# Reshaping an antibody Fv against a bacterial glyoxalase-family protein

The target was a bacterial glyoxalase/bleomycin resistance protein/dioxygenase, possibly a single domain of it.

Target sequence: MKVLRIVANIETADPLAAKVFYQDILGLDILMDHGWISTFGSNQSMPVQVSFASEGGSGTPVPGLSIEVDDVDEVFVAMSSSAFEVIYGPADETWGVRRFYVRDPFGTVVNILSHRPGDQKSSRSGTVARRRPSLQRR

The site centred on a helix running from Val72 to Ser82. Its start was acidic, with Asp73 and Glu74 following the loop residues Asp70 and Asp71. Phe76 and Val77 made its middle hydrophobic, and Arg98 and Ser114 lay on nearby strands.

Starting Fv: VH: EVQLVESGGGLVQPGRSLKLSCLASGSSLSDLYMKWIRQAPGKGLEWVASISGSLGRPYYADTVKGRFTISRDNARNTLYLQMTSLRSEDTALYYCAAIDLRSPYGQIDFWGPGTVVTVSS VL: EIVLTQSPTTMAASPGEKVTLNCLASSSIAYITWYQQKSGASPKLWIYGNSKLASGVPNRFSGSGSGTSYSLAISSMEAEDVATYYCLHSKGSGLLTFGAGTKLELK

Predicted starting complex, target first:
């Protein structure tokens, strides 16, 4: 048995209120629209995953959703220009991402992030990787 | 106070190359979204290229794609525009400009005085 | 893609007249920004967030609008207000949209 897909559901009385945030700014396509439900997505591939967190990091709350983009600063400018509420950041985090939190049209706190190219060298130099291989917890 | 100062403009023949520089002071480039904007004599403002100060991802106007390269050196706090295959239509005053990523609304907060590029045979 | 249409293209006003410059967006946007450019100078941030005056901007200037229709107004024209005024909207992915500008002249 394999888990093939995990999809988040956000409750709203008006699914098409998602369009400015998720389609116009984030560039997701409407894949399905039945009036009572709309699904937005892209053709990008990723491993099927879900995260569980006790904190958001850097003193922040746990976000309801994390969305990785290729340019978090472009998304920040677009969200600010569209009057969406920025809650945290933009900030460079010690674990190698640049991110900000923004509230979507439904009140969901969304963590928008990009991986920083320079911090990959620190992560790949072995300080974090040599301390973190769970294969070596013996 | 953030200040932007361009340099490297000049008179060049069509088909030649030129590299513009913009020195920023009063802020790190990582807090800025950098842009090149140009203005042909007697004309309006035209966006040319953009680069995130932190991520370094470039964007280009269709009129310059494949000919111009935007880059930055955060250690020197300097933005660059490498221009190749220059055309007479590229004749303009070139502005270095920035959006402050710490302020809302998405406006350009800072402009340099500009550097003149003239492409003429 | 969002297009900003500024009107009129050119306007002349006598000292003391009320001036209104318009910026029409092709689709609804939340914020526009106004820039003043005097002859021989770089553009200056003038009005941001639709209605907020930049530092050093005289109180005779105001900004208004929502949706697709935005305006810059001068309650009483002065000679120092002679300039070209540009509206701007910034959309992510490097997409900056400038209006073509309105040239304001003294009668």
């Amino acid at each position: 048995m394999k888990v093939l897909r995990i999809v988040a559901n956000i409750e709203t009385a008006d699914p098409l209120a998602a369009k400015v945030f998720y389609q116009d700014i984030l560039g997701l396509d409407i894949l399905m629209d039945h009036g009572w439900i709309s699904t937005f997505g892209s053709n990008q591939s990723m491993p099927v995953q879900v995260s569980f967190a006790s904190e958001g990091g850097s003193g922040t709350p746990v976000p309801g959703l994390s969305i990785e983009v290729d340019d978090v600063d472009e998304v920040f400018v677009a969200m600010s220009s569209s009057a969406f509420e920025v809650i945290y950041g933009p900030a460079d985090e010690t674990w190698g991402v640049r991110r900000f939190y923004v509230r979507d049209p439904f009140g969901t706190v969304v963590n928008i992030l990009s991986h920083r190219p320079g911090d990959q060298k620190s992560s790949r130099s072995g300080t974090v990787a040599r301390r973190r291989p769970s294969l070596q917890r013996r | 106070e953030v200040q932007l100062v361009e340099s490297g403009g000049g008179l060049v023949q069509p088909g030649r190359s030129l590299k513009l520089s913009c020195l920023a002071s009063g802020s790190s480039l990582s807090d800025l979204y950098m842009k090149w904007i140009r203005q042909a004599p007697g004309k309006g403002l035209e966006w040319v290229a953009s680069i995130s100060g932190s991520l370094g991802r470039p964007y280009y106007a269709d009129t310059v794609k494949g000919r111009f390269t935007i880059s930055r050196d955060n250690a020197r706090n300097t933005l660059y525009l490498q221009m190749t295959s220059l055309r007479s239509e590229d004749t303009a005053l070139y502005y270095c400009a920035a959006i402050d990523l710490r302020s809302p609304y998405g406006q350009i907060d800072f402009w340099g005085p500009g550097t003149v590029v003239t492409v003429s045979s | 893609e969002i297009v900003l249409t500024q009107s009129p293209t050119t306007m002349a006003a006598s000292p003391g007249e009320k001036v209104t410059l318009n910026c029409l967006a092709s689709s609804s946007i939340a914020y526009i920004t106004w820039y003043q450019q005097k002859s021989g100078a770089s553009p200056k941030l003038w009005i941001y967030g639709n209605s907020k005056l930049a530092s050093g901007v005289p109180n005779r200037f105001s900004g208004s609008g929502s949706g697709t229709s935005y305006s810059l107004a001068i309650s009483s024209m002065e000679a120092e207000d002679v300039a070209t005024y540009y509206c701007l909207h910034s959309k992510g992915s490097g997409l900056l949209t400038f209006g073509a500008g309105t040239k304001l002249e003294l009668k």

Antibody residues are marked HC (heavy chain) or LC (light chain) and numbered sequentially along each chain; unmarked residues are the target's. All structures and shifts in binding came from computational predictions, not measurements. Each mutant was compared with its parent, the best design up to that point.

## HC leucine 55 to isoleucine, HC proline 104 to threonine

In CDR-H2, HC Leu55 lay against Asp71, Val72, Ser114 and Arg116, while HC Pro104 in CDR-H3 grazed Ser80. Tighter binding was computed for this pair, which became the parent.

HC Ile55 settled against Val72 and Arg98, and HC Thr104 stayed peripheral. Ser81 gained a hydrogen bond from HC Gln107 and lost one from LC Ser90. Repacking may have helped, but neither change was tested alone.

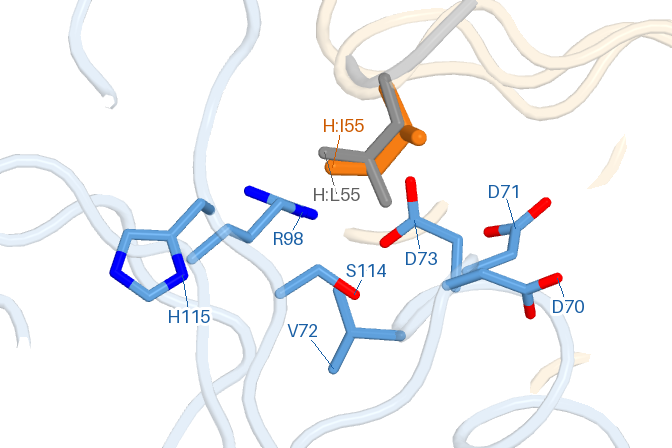
HC leucine 55 to isoleucine near Val72 and Arg98, with the old side chain gray, the new one orange and target residues blue. In every panel, a dashed line is a polar contact in that particular model; the discussion ignores those that don't recur across predictions.

## HC isoleucine 99 to arginine

HC Ile99 in CDR-H3 rested on Val77. With arginine there, engagement was predicted to be severely impaired, and the parent stood. The complex could not be placed reliably; a long, charged side chain probably suited this hydrophobic spot poorly.

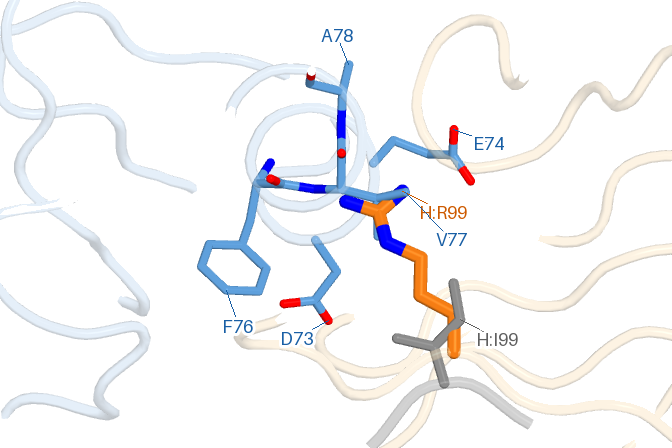
HC isoleucine 99 to arginine, laid onto the parent's pose near Val77.

## LC serine 90 to aspartate, LC glycine 94 to aspartate

In CDR-L3, LC Ser90 had no stable contact, while the LC Gly94 backbone hydrogen-bonded to Glu74. The mutant's predicted affinity fell sharply, and it was dropped. No dependable pose emerged, plausibly because the added carboxylates repelled an already acidic surface.

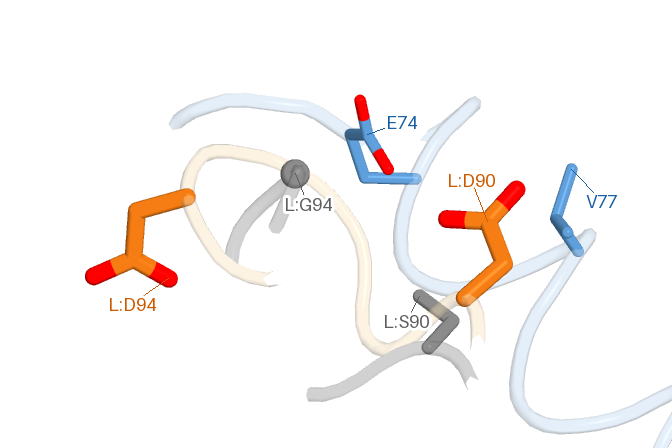
LC serine 90 and LC glycine 94 to aspartate, with Glu74 and Val77.

## HC serine 54 to glutamate, HC leucine 101 to asparagine

HC Ser54 met Arg98, and HC Leu101 covered Asp73 and Phe76. Modelled binding deteriorated greatly against the parent, which was kept. The geometry was uncertain, but any attraction to Arg98 may have been outweighed by nearby target acids or lost hydrophobic cover on Phe76.

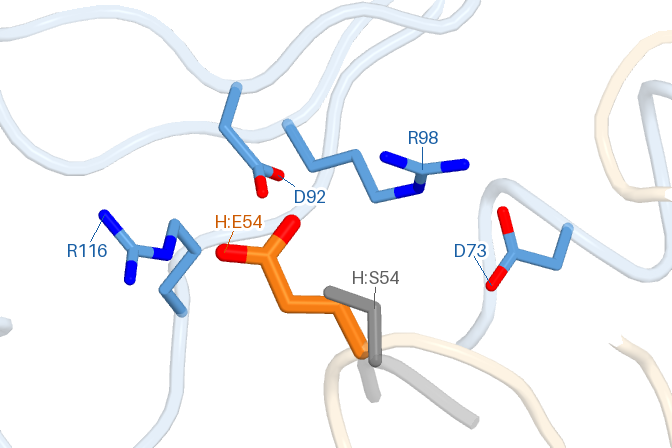
HC serine 54 to glutamate, overlaid on the parent's pose near Asp73, Asp92 and Arg98.

## HC arginine 57 to tyrosine, HC tyrosine 105 to tryptophan, LC glycine 92 to valine, LC glycine 94 to arginine

HC Arg57 formed a salt bridge with Asp70, and HC Tyr105 brushed Ser80. LC Gly92 skimmed Ile25 and Glu74, and the LC Gly94 backbone bonded to Glu74. Computed binding was tighter, and all four changes were carried forward.

HC Tyr57 now leaned on Asp71, LC Val92 on Glu74 and HC Tyr33 on Val77, while HC Trp105 and LC Arg94 made only glancing contact. Added packing apparently outweighed the lost salt bridge and hydrogen bonds.

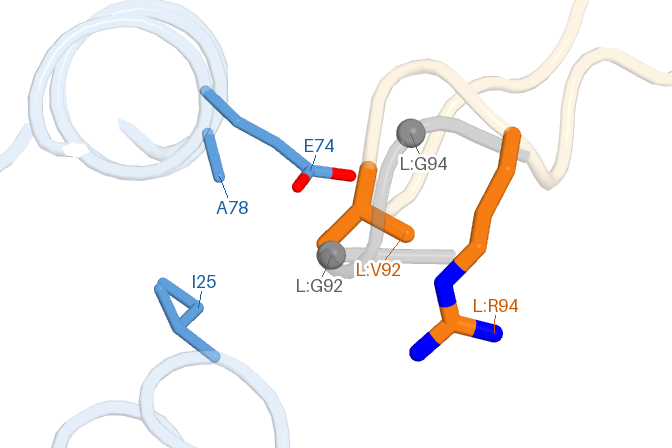
LC glycine 92 to valine and LC glycine 94 to arginine, with Ile25, Glu74 and Ala78.

## LC lysine 91 to valine

LC Lys91 lay against Asp24, off the central helix. With valine, engagement was expected to be enhanced, making this the parent. LC Val91 only brushed Ile25 and Ala78, so the contacts did not readily explain the gain.

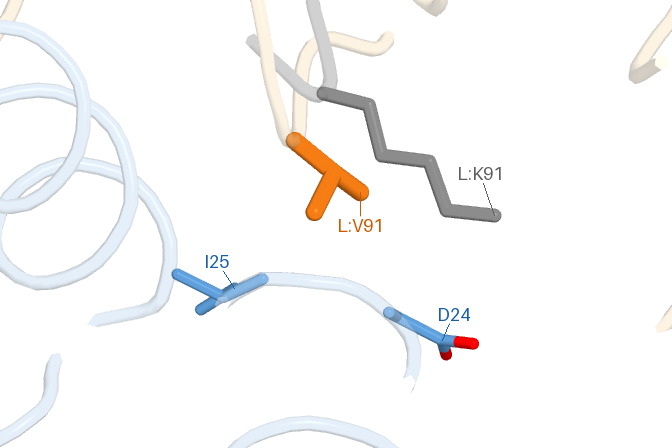
LC lysine 91 to valine beside Asp24 and Ile25.

## HC tyrosine 33 to arginine

HC Tyr33 in CDR-H1 spanned Asp73, Glu74 and Val77 and hydrogen-bonded to Glu74. Predicted affinity decreased steeply, so tyrosine stayed. No reliable pose was found, suggesting that complementary charge could not make up for a poor fit against the helix.

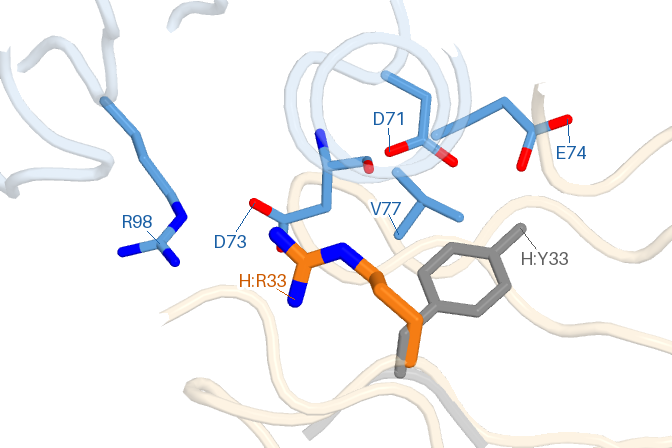
HC tyrosine 33 to arginine, laid onto the parent's pose near Asp73, Glu74 and Val77.

## HC leucine 101 to proline, HC serine 103 to arginine

HC Leu101 contacted Asp73 and Phe76, and HC Ser103 just reached Phe76. Modelled binding deteriorated badly, and neither change was kept. The placement was unresolved; proline may have removed packing and distorted CDR-H3, though arginine could also have interfered.

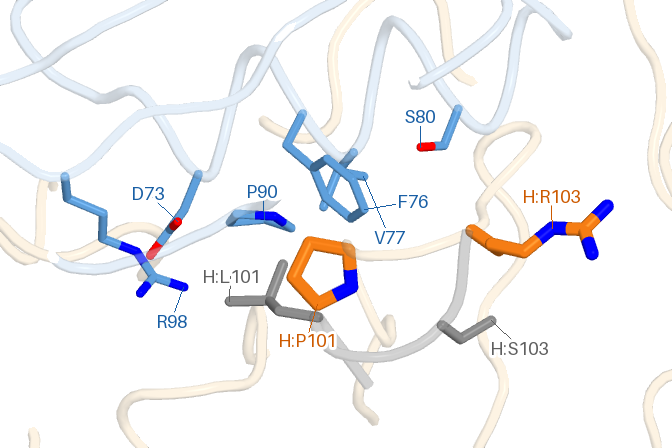
HC leucine 101 to proline and HC serine 103 to arginine, overlaid on the parent's pose around Phe76.

## HC tryptophan 105 to tyrosine, HC isoleucine 108 to serine

HC Trp105 grazed Ser80 and Ser81, while HC Ile108 had no consistent target contact. Weaker binding was computed, and the parent remained.

Neither new residue held the target. The pose shifted, moving the HC Ser52 hydrogen bond from Asp73 to Asp71 and taking HC Ile55 off Val72. Perhaps HC Ile108 had supported the loop from within.

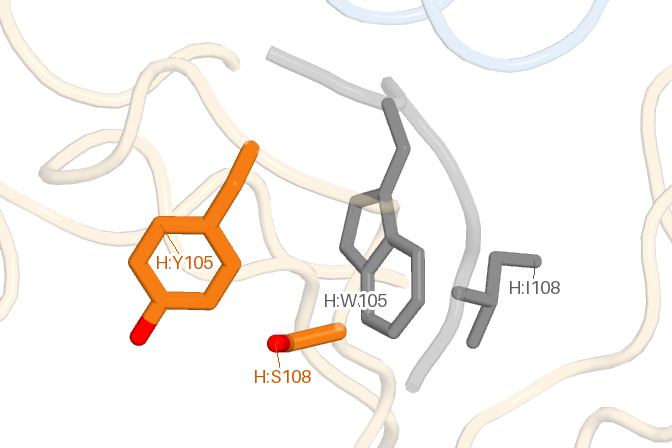
HC tryptophan 105 to tyrosine and HC isoleucine 108 to serine, with the parent laid onto the new pose and no target residue close enough to draw.

## HC leucine 101 to isoleucine

HC Leu101, lying across Asp73 and Phe76, was changed alone. Engagement was predicted to be heavily impaired, and leucine was retained. The mutant had no trustworthy pose. Since isoleucine keeps the size and hydrophobicity but branches closer to the backbone, shape probably mattered.

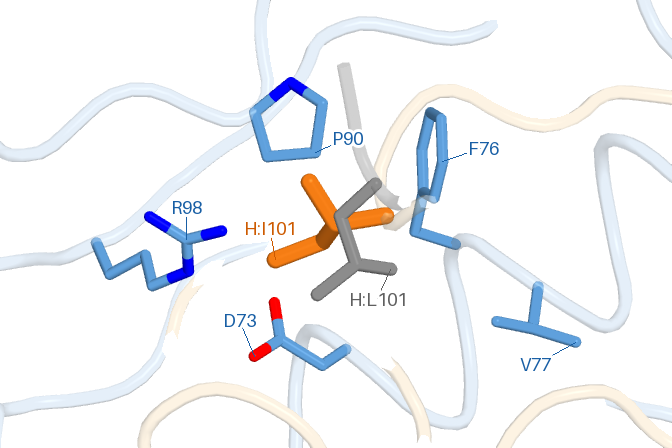
HC leucine 101 to isoleucine, laid onto the parent's pose near Asp73 and Phe76.

## HC tyrosine 33 to asparagine, LC serine 93 to asparagine

Both original residues hydrogen-bonded to Glu74, LC Ser93 through backbone and side chain alike. Predicted affinity dropped a long way, and the mutant was discarded. No clear pose emerged, possibly because Glu74 had its partners on both chains disturbed at once.

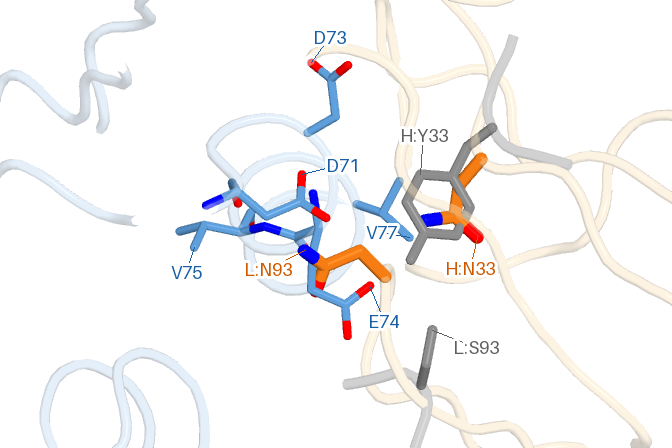
HC tyrosine 33 and LC serine 93 to asparagine, overlaid on the parent's pose around Glu74.

## HC serine 52 to asparagine, HC glutamine 107 to isoleucine

HC Ser52 sat against Asp73 and hydrogen-bonded to it, while HC Gln107 skimmed Ser81. Modelled binding fell far below that of the parent, which stood. Without a dependable structure, crowding of Asp73 by the larger asparagine was only a guess.

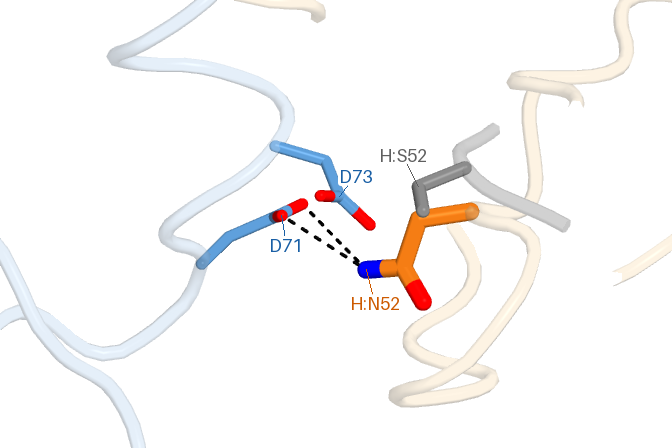
HC serine 52 to asparagine beside Asp71 and Asp73.

## HC tyrosine 33 to tryptophan, HC tyrosine 57 to methionine, HC leucine 101 to valine

HC Tyr33 and HC Leu101 covered the helix from Asp73 to Val77, and HC Tyr57 rested on Asp70 and Asp71. Much weaker binding was computed, and the set was rejected. The pose was uncertain; tryptophan may have been too bulky, methionine too flexible or valine too short.

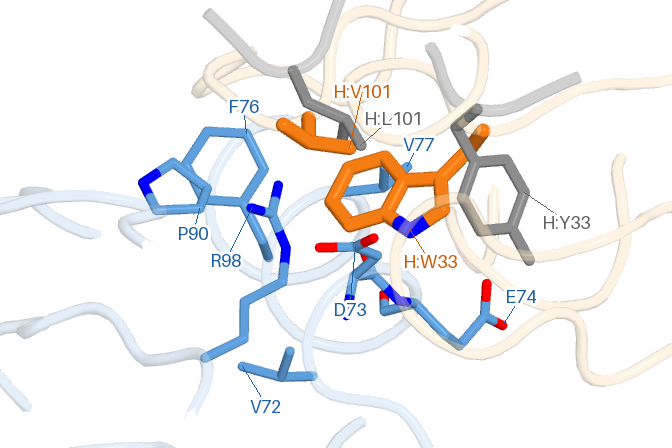
HC tyrosine 33 to tryptophan and HC leucine 101 to valine, laid onto the parent's pose near Asp73, Glu74 and Phe76.

## HC serine 54 to threonine, HC tyrosine 59 to asparagine

HC Ser54 touched Arg98, while HC Tyr59 lay over Asp71 and Glu74, hydrogen-bonding to Asp71. Engagement was expected to suffer greatly, leaving the parent unchanged.

HC Thr54 made only loose contacts around Arg98. HC Asn59 hydrogen-bonded to Glu74, which probably could not compensate for the packing lost at both positions.

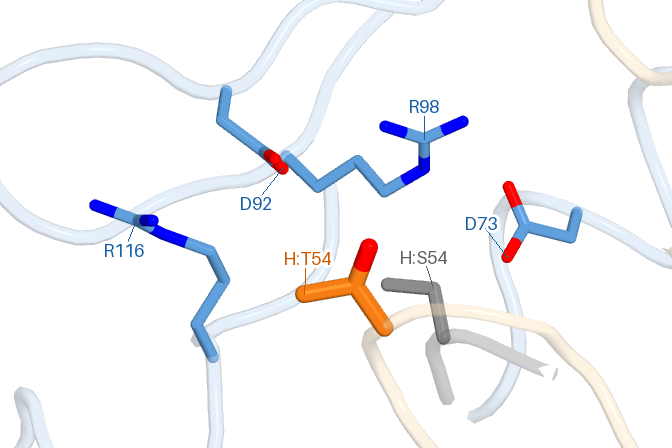
HC serine 54 to threonine among Asp73, Asp92, Arg98 and Arg116.

## HC tyrosine 33 to serine, LC valine 91 to lysine

HC Tyr33 still covered Asp73, Glu74 and Val77, and LC Val91 lightly touched Ile25 and Ala78. Predicted affinity increased, and this mutant became the parent.

HC Ser33 kept a hydrogen bond to Glu74, and HC Lys35 gained a salt bridge to it, perhaps using room vacated by the ring. The restored LC Lys91 only grazed Val20, Asp24 and Ala78, and its contribution could not be separated.

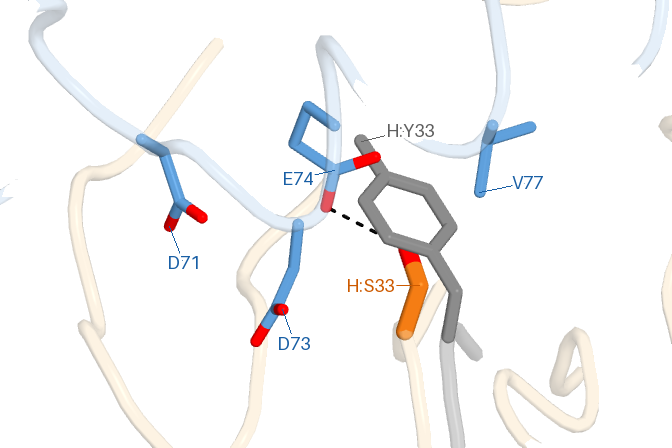
HC tyrosine 33 to serine near Asp73, Glu74 and Val77.

## HC serine 33 to tyrosine, HC isoleucine 99 to valine, HC tryptophan 105 to tyrosine

HC Ser33 bonded to Glu74, HC Ile99 rested on Val77, and HC Trp105 brushed Ser81. Modelled binding improved over the parent, and the changes were kept.

HC Tyr33 regained its helix contacts, while HC Val99 and HC Tyr105 touched the target lightly. HC Leu101 recovered Phe76 and LC Ser93 its bonds to Glu74, although the HC Lys35 salt bridge went. The smaller valine may have let its neighbours seat better, but it was never tested alone.

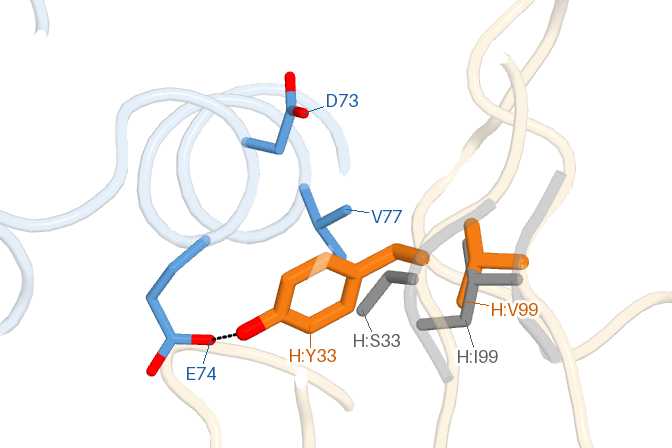
HC serine 33 to tyrosine and HC isoleucine 99 to valine, with Asp73, Glu74 and Val77.

## What the predictions favored

That last mutant was the best overall, with a confidently modelled interface and far better predicted binding than the start. It differed from the start by HC Ile55, HC Tyr57, HC Val99, HC Thr104, LC Val92 and LC Arg94.

Final Fv: VH: EVQLVESGGGLVQPGRSLKLSCLASGSSLSDLYMKWIRQAPGKGLEWVASISGSIGYPYYADTVKGRFTISRDNARNTLYLQMTSLRSEDTALYYCAAVDLRSTYGQIDFWGPGTVVTVSS VL: EIVLTQSPTTMAASPGEKVTLNCLASSSIAYITWYQQKSGASPKLWIYGNSKLASGVPNRFSGSGSGTSYSLAISSMEAEDVATYYCLHSKVSRLLTFGAGTKLELK

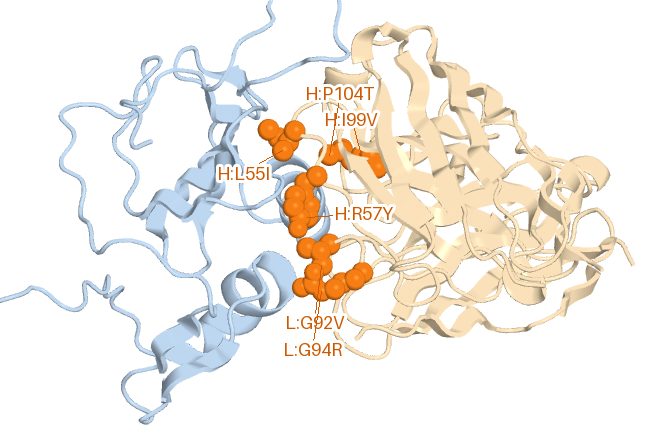
The final complex, with the target pale blue, the Fv pale orange and side chains differing from the start as orange spheres.

The predictions favored meeting the acidic patch with hydroxyls, backbone hydrogen bonds and aromatic packing. HC Tyr57 and HC Tyr59 covered Asp70 and Asp71, while the small HC Ser52 and HC Ser54 fitted beside Asp73 and Arg98. Glu74 was held by LC Ser93 and by HC position 33, where tyrosine or, in one setting, serine served.

Hydrophobic contacts appeared to need particular shapes, most clearly HC Leu101 against Phe76. HC Ile55 reached the strands, LC Val92 met Ile25 and Glu74, and HC position 99 suited a compact aliphatic residue beside Val77.

The predictions argued against arginine at HC 33 or HC 99 and against replacing HC Leu101. Less certainly, because these changes came in pairs, they disfavored adding carboxylates near the acidic patch, enlarging the contact serines, or giving up HC Tyr59 or HC Ile108.